User: I want to learn what makes a binder better against the DUF4440 domain-containing protein from Pseudomonas. Here are the two sequences to start from.
Target: MDHLTQAMLHKDIAQLQALTADNLTYGHSSGKIQNKQEFIADIETGRSGFKTLEMQKQTIIMNGDTALVRNHFSAQAVNSGVEVPTEIENFQVWQKQKGKWLLIGRQAYKF
Starting binder: MSIQEMIEAHQRFVQGQLEAFRLFLEANRDNPEYSPEEAEEFREYLTDLINEDQDRLIKAIRQQQ

Predicted starting complex, target first:
Amino acid sequence: MDHLTQAMLHKDIAQLQALTADNLTYGHSSGKIQNKQEFIADIETGRSGFKTLEMQKQTIIMNGDTALVRNHFSAQAVNSGVEVPTEIENFQVWQKQKGKWLLIGRQAYKF
Amino acid sequence: MSIQEMIEAHQRFVQGQLEAFRLFLEANRDNPEYSPEEAEEFREYLTDLINEDQDRLIKAIRQQQ
């Protein structure tokens, strides 16, 4: 779990590839939904970035090879050189495939 | 229904609530009777709906395992 946060903060593309399923569906708080390639490309190109990124108030529900994660996503986003405090509710579904936990779904929201 | 389909259904539900809030704000942009308290109440209501749908998704996924 902490590995995904670190990979996003450091733009570790190899780790992002390793932590995400080929069928990933990644939903942003804007309502935009991305597949794996789109998600990784946005991070790789720097269209979004973070100075800090922290997951808080985490609840994990384990059910066999599926893990369901709820947390609060707290960040200092950098958008066009301006730091913006960002507070997002975050939901993730992880699945263990061939001995590795992979993110298969994420949805966030804020109002 | 597959886990992926359940996730996608939740994503569509969340998209609907985000759009509902956006439309609410747009509809009340020029409303002299609009108050920030109304927006806060609607925000809380939509949050509750999203959390309830998420709870239903979690329950459904756990029942398939």
Where does the binder sit?

Expert: It lays two helices across a face of the target built mostly from strands. Helix 1 runs along the target's Asn23 to Ile33 and Ile104 to Gln107. Helix 2 covers the target's Ile61 to Arg70 and Phe91. Both helices reach the target's Phe111, near the chain end. So the site mixes greasy side chains, exposed strand backbone and one positive charge, Arg70. All of this is computed: the complexes are predicted structures, and each mutant is judged by how its predicted interface scores, not by experiment. "The template" means the best design so far.

User: Start with helix 1. What happens with Ile3Val, Ile7Lys and Gln17Met together?

Expert: Predicted binding is weaker, so the template stays as it was. Ile7 rests against the target's Val93, Ile104 and Gly105. Lys7 keeps those contacts and adds hydrogen bonds to Thr25 and to the backbone of Asn23 and Ile104. However, the binder's Gln11 no longer rests against the target's Thr25 and Ile33. Val3 and Met17 touch the target as lightly as their predecessors. Perhaps a charge among greasy neighbors costs more than its new hydrogen bonds return.

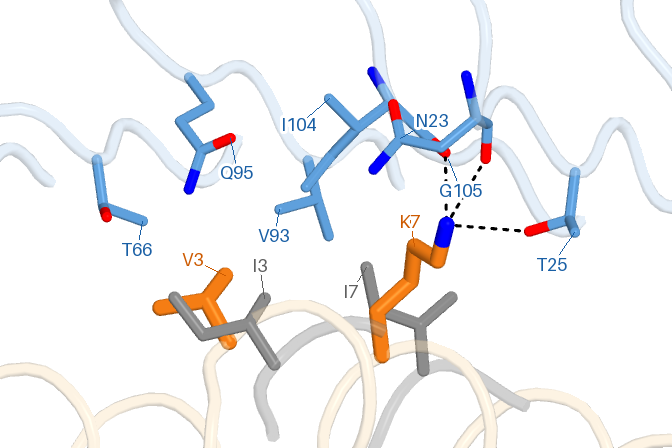
Ile7Lys and Ile3Val, with the old side chains in gray, the new ones in orange and target residues including Thr25, Val93 and Ile104 in blue. Dashes in these pictures mark polar contacts in a single prediction; the discussion ignores those that don't recur across predictions.

User: Now helix 2: Arg43Gln, Gln54Ala and Ile58Lys?

Expert: This mutant scores far below the template, and none of it is kept. In the template, Arg43 lies on the target's Phe111, Gln54 hydrogen-bonds to Arg70 and touches Phe91, and Ile58 nestles among Ile61, Leu68 and Phe91. The mutant's predicted placement is too uncertain to read new contacts from. A likely factor is Lys58, which would bring a charge to a greasy patch, but the mutations were not separated.

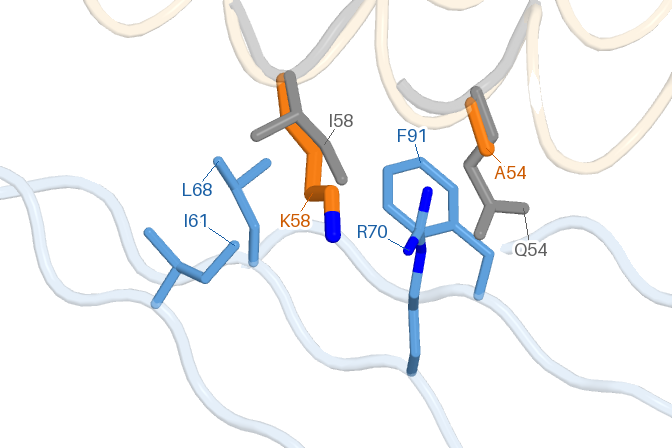
Ile58Lys and Gln54Ala laid onto the template's pose, beside the target's Ile61, Leu68, Arg70 and Phe91.

User: What about Gln54Met, Ile58Asp and Ile61Phe on the same helix?

Expert: Predicted affinity is lower, and the template is unchanged. Asp58 keeps only the target's Ile61, losing Leu68 and Phe91. Phe61 gains ground, meeting Asn63 and Leu68 as well as Thr66. Met54 still touches Phe91 and Arg70, but the side-chain hydrogen bond to Arg70 is gone. The acidic side chain at 58 probably suits this greasy patch poorly, and the wider reach of Phe61 does not make up for the whole set.

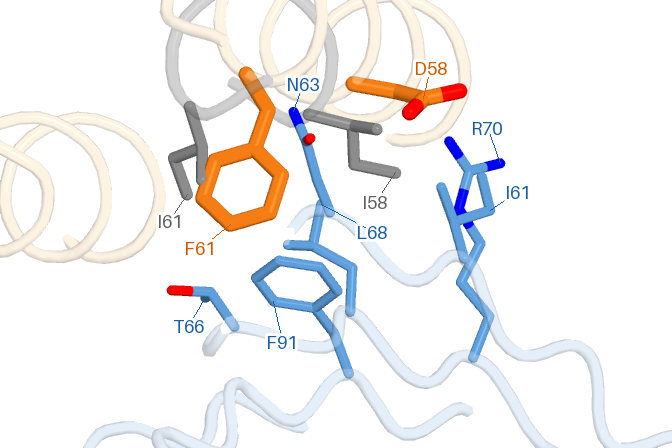
Ile61Phe and Ile58Asp, near the target's Ile61, Asn63, Thr66, Leu68 and Phe91.

User: Try Gln17Glu, Leu46Ile and Gln65Glu?

Expert: Predicted binding is reduced, so nothing carries forward. Gln65, in the loop after helix 2, touches the target's Asn63 and hydrogen-bonds to Thr66; Glu65 keeps the first contact and loses the second. Glu17 loses a glancing touch on Phe111, while Ile46 still rests on that ring. Losing the Thr66 hydrogen bond may contribute.

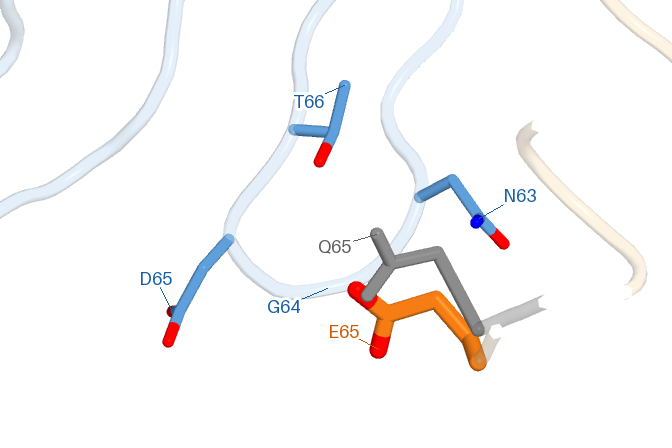
Gln65Glu at the end of the binder, beside the target's Asn63, Asp65 and Thr66.

User: And Glu8Leu, Gln54Phe and Gln65His?

Expert: This mutant scores below the template, which stands. Phe54 spreads over the target's Leu68, Arg70 and Phe91, more surface than Gln54 covers, but it cannot make the side-chain hydrogen bond to Arg70. His65 has no lasting contact, so the link to Thr66 goes too. Leu8 merely brushes Ile33, where Glu8 brushed Thr25. The lost polar contacts may outweigh the added aromatic surface.

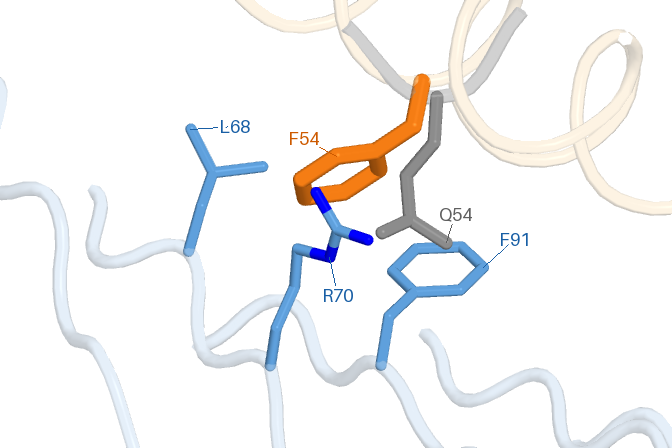
Gln54Phe, against the target's Leu68, Arg70 and Phe91.

User: Next, Leu18Phe, Ile50Pro and Ile58Val?

Expert: Predicted binding is much weaker, and the template is kept. Leu18 and Ile50 both lie on the target's Phe111, with Ile50 also on Tyr109, and Ile58 fills the patch around Leu68. No reliable new placement is available for comparison. Pro50 is the natural suspect, since proline disrupts the middle of a helix, though the mutant does not test it alone.

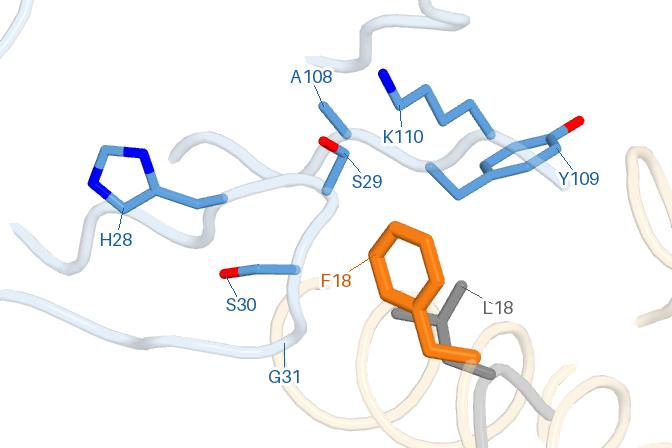
Leu18Phe laid onto the template's pose, near the target's Ser29, Tyr109 and Lys110.

User: What if aromatics go into helix 1, with Gln11Tyr and Gln17Tyr, plus Gln54Met in helix 2?

Expert: The combination is computed to be strongly unfavorable, so it is dropped. Gln11 is a hub: its side chain hydrogen-bonds to the target's Thr25 and to the backbone of Thr25 and Arg106, while also resting against Ile33 and Gln107. Tyrosine is bulkier and lacks the amide group, so it may not replace that network. The mutant's predicted placement is too doubtful to confirm this.

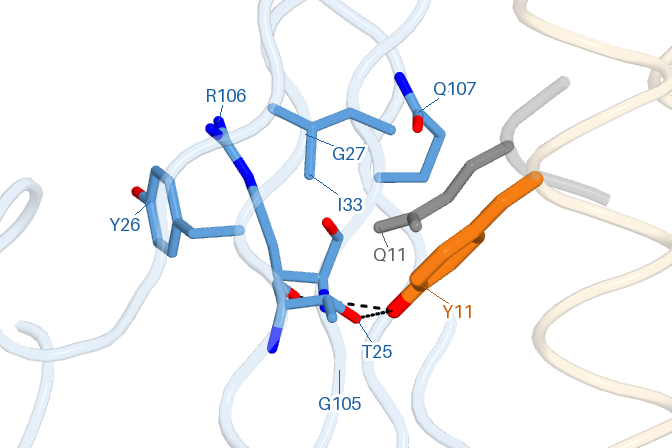
Gln11Tyr, among the target's Thr25, Ile33, Arg106 and Gln107.

User: How do His10Arg, Leu18Ile and Leu46Ile do?

Expert: Predicted affinity is lower, and the template remains. His10 sits against the target's Phe91, but Arg10 finds no stable partner. Ile18 and Ile46 both still rest on Phe111. Elsewhere, the binder's Ile58 loses Phe91, while its Gln54 gains a hydrogen bond to Tyr109. The weaker cover over Phe91 could matter; the two isoleucines show no contact loss of their own.

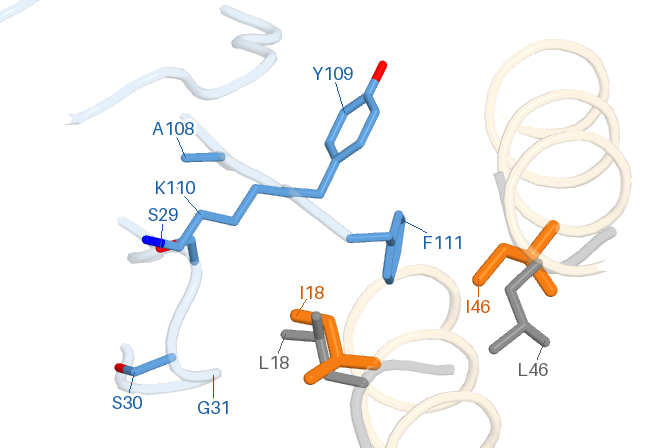
Leu18Ile and Leu46Ile, around the target's Ser29, Tyr109 and Phe111.

User: Consider Glu8Lys, Gln11Lys and Arg62Leu?

Expert: Predicted binding is weaker, so none of the three is adopted. Lys11 exchanges Gln11's hydrogen bonds at Thr25 and Arg106 for one to the backbone of the target's His28. Lys8 settles on Thr25, which Glu8 only grazed. Leu62 gives up a backbone hydrogen bond to Asn63 but adds contact with Leu68. The smaller polar network at position 11 is a plausible cost.

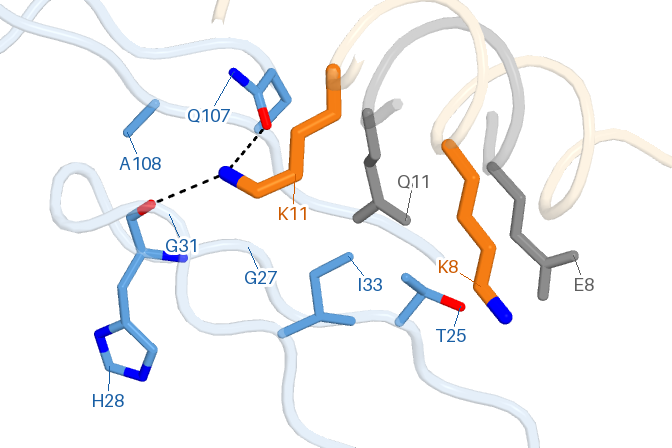
Gln11Lys and Glu8Lys, near the target's Thr25, His28, Ile33 and Gln107.

User: Back to helix 2, with Arg43Ala, Asp55Val and Ile58Lys?

Expert: This one falls far below the template, which is retained. Asp55 forms a salt bridge with the target's Arg70, and valine, having no charge, cannot. Lys58 again replaces a greasy residue near Leu68 and Phe91, and Ala43 is too short to cover Phe111 as Arg43 does. Any of these may contribute; the predicted placement is too unsure to rank them.

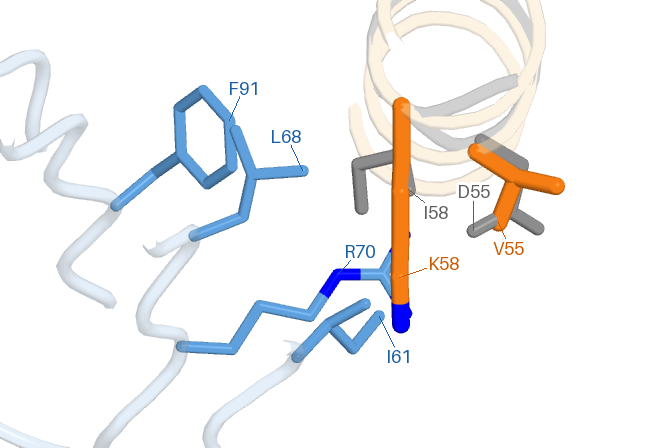
Ile58Lys and Asp55Val laid onto the template's pose, beside the target's Leu68, Arg70 and Phe91.

User: Does arginine fare differently at position 11? Take Gln11Arg, Leu46Glu and Arg62Leu.

Expert: Predicted binding is again reduced, and the template holds. Yet Arg11 keeps every contact Gln11 had and adds a hydrogen bond to the target's Gln107. Glu46 still touches Phe111, and Leu62 still touches Asn63. The contacts therefore don't clearly explain the drop. One possibility is that an acidic side chain suits the Phe111 ring less well than leucine.

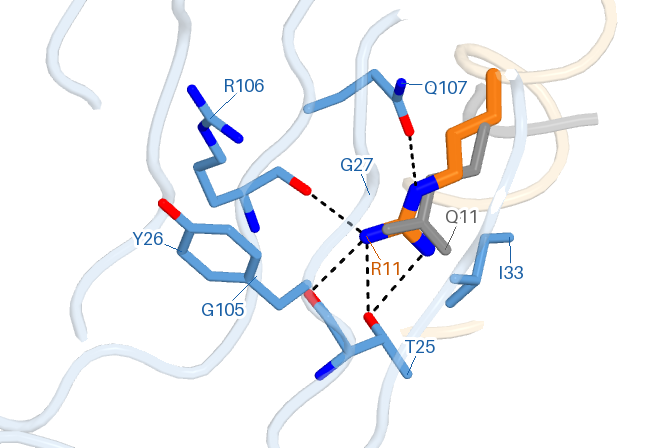
Gln11Arg, among the target's Thr25, Ile33, Arg106 and Gln107.

User: And small polar residues: Gln4Ser, Arg43Asn and Ile58Asn?

Expert: Predicted binding is much weaker, so the template is untouched. Gln4 hydrogen-bonds to the side chain and backbone of the target's Asn23, a reach that the shorter serine may lack. Asn58 would put a polar group where Ile58 meets Ile61, Leu68 and Phe91, which is probably unfavorable. With no dependable placement, the shares stay unknown.

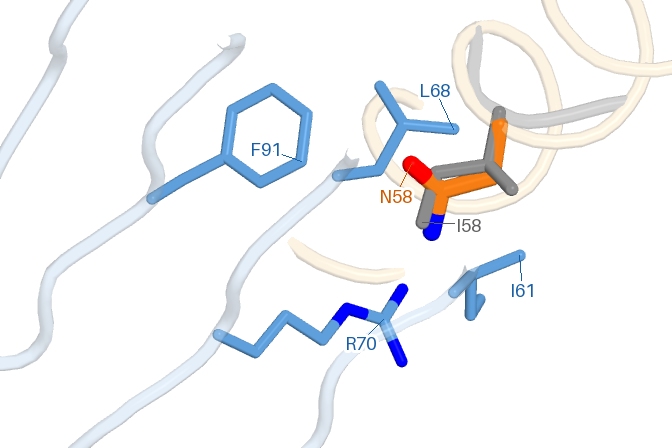
Ile58Asn laid onto the template's pose, near the target's Ile61, Leu68 and Phe91.

User: What about Phe21Trp, Ile50Val and Arg62Leu?

Expert: Predicted binding is stronger, and all three mutations enter the template. Leu62 gives up Arg62's backbone hydrogen bond to the target's Asn63, but now touches Ile61 and Leu68 as well as Asn63. Trp21 stays on Phe111, and Val50 keeps both Tyr109 and Phe111. The binder's Gln17 and Thr47 also come to rest on Phe111. A greasy residue at 62 plausibly suits Ile61 and Leu68, but Arg62Leu also appeared in two weaker mutants, so it cannot take the credit alone.

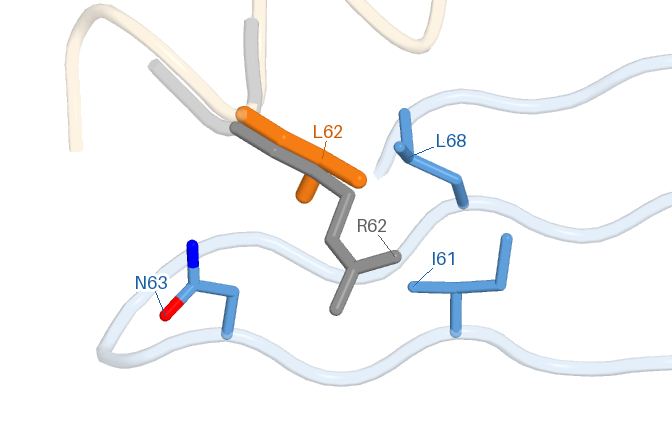
Arg62Leu, against the target's Ile61, Asn63 and Leu68.

User: On that new template, how do Glu8Gln, His10Tyr and Gln15Arg do?

Expert: The mutant scores above the template, so these three are carried forward too. Gln8 now rests against the target's Thr25, which Glu8 only grazed. Tyr10 sits firmly on Gln107, where His10 had slight contact with Gln107 and Phe91. Arg15 stays on Gly31 but loses Gln15's hydrogen bond to that backbone and its contact with Ile33. The firmer contacts at 8 and 10 may help, though no mutant isolates them.

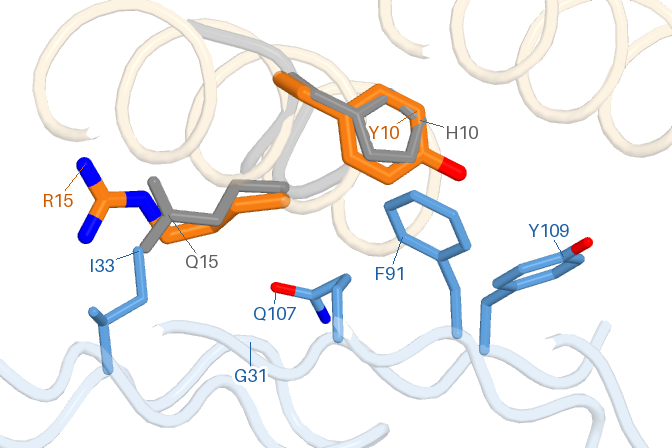
Gln15Arg and His10Tyr, near the target's Gly31, Ile33, Phe91 and Gln107.

User: Now Gln8Trp, Arg43Ile and Ile58Glu?

Expert: Predicted affinity is far lower, and the template is kept. Gln8 rests on the target's Thr25; Arg43 covers Phe111 and hydrogen-bonds to its backbone, which an isoleucine side chain cannot do. Glu58 would set a negative charge beside Leu68 and Phe91, a likely penalty. The new placement is not dependable enough to say more.

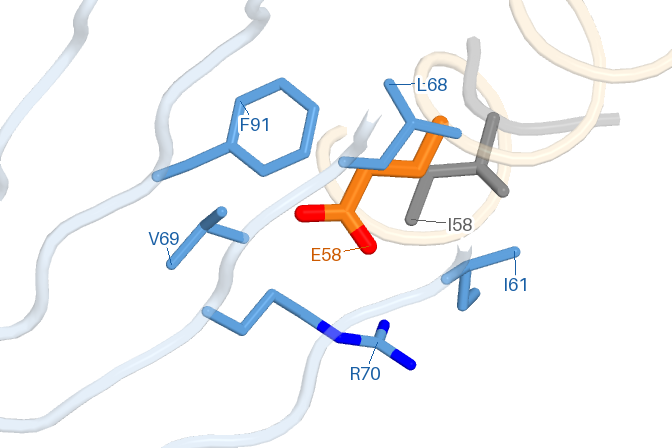
Ile58Glu laid onto the template's pose, by the target's Ile61, Leu68, Arg70 and Phe91.

User: Is a greasy swap at 58 easier to accept? Try Arg15Glu, Leu46Ile and Ile58Met.

Expert: The set is computed to be unfavorable, though not drastically, and the template stays. Met58 keeps the target's Leu68 and Phe91 and adds Arg70. Glu15 still touches Gly31, and Ile46 still touches Phe111. Nothing in these contacts accounts for the loss, so the cause remains open.

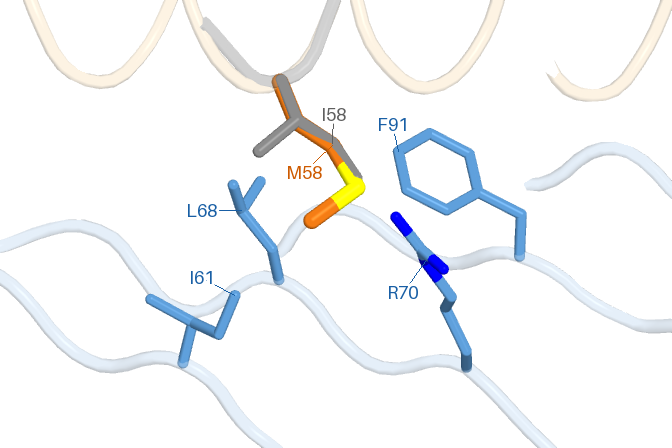
Ile58Met, beside the target's Leu68, Arg70 and Phe91.

User: And Tyr10Phe, Leu18Arg and Asn51Glu?

Expert: Predicted binding is weaker, and the template does not change. Leu18 lies against the target's Ser29, Tyr109 and Phe111; Arg18 trades all that for a hydrogen bond to the backbone of Lys110. Glu51 loses Asn51's hydrogen bond to Tyr109, while Phe10 keeps Gln107 and gains Phe91. Losing greasy cover at 18 and a polar link at 51 plausibly outweighs the gain at 10.

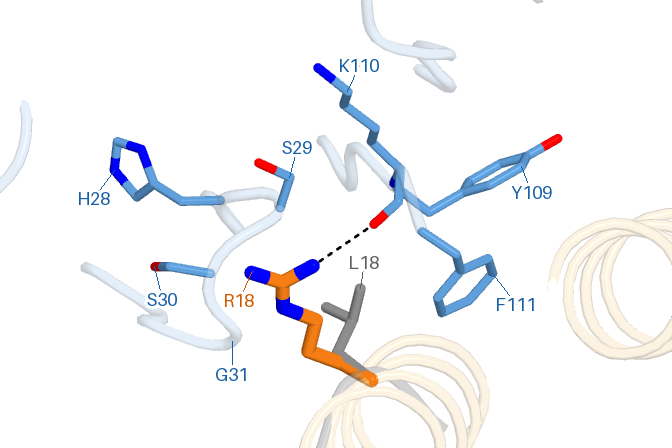
Leu18Arg, near the target's Ser29, Tyr109, Lys110 and Phe111.

User: Which design is best overall, then?

Expert: The template as it now stands. It carries Glu8Gln, His10Tyr, Gln15Arg, Phe21Trp, Ile50Val and Arg62Leu, and its predicted binding is stronger than the starting design's.
Best design: MSIQEMIQAYQRFVRGQLEAWRLFLEANRDNPEYSPEEAEEFREYLTDLVNEDQDRLIKAILQQQ

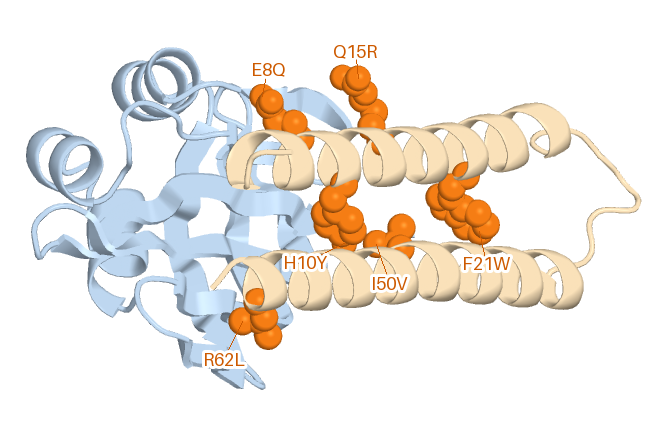
The whole complex, with the target in pale blue, the binder in pale orange and the side chains that differ from the start as orange spheres.

User: What does this target want from a binder?

Expert: The predictions favor a greasy core on helix 2. Keep isoleucine at 58, facing the target's Leu68 and Phe91: every mutant that changed it scored lower, and lysine, asparagine and glutamate came with large drops, always alongside other mutations. Leucine at 62 can extend that core, though only one of its three combinations improved.

Around the core, specific polar partners look worth keeping: Gln54 and Asp55 for the target's Arg70, Asn51 for Tyr109, Gln65 for Thr66, and Gln4 for Asn23. Gln11 serves Thr25 and the backbone of Arg106; tyrosine, lysine and arginine there all came in weaker mutants, even though arginine kept the contacts.

For the target's Phe111, the favored surround is leucine at 18 and 46, tryptophan at 21, valine at 50 and arginine at 43. On helix 1, isoleucine at 7 suits the greasy stretch by Val93 and Ile104, while glutamine at 8, tyrosine at 10 and arginine at 15 arrived together in a better design.

Avoid charges in the greasy patches, proline within helix 2, and swaps that add surface but give up a polar partner. Since mutations were always tested in groups, these are leanings, not proofs, and whether any of these designs really binds is unknown.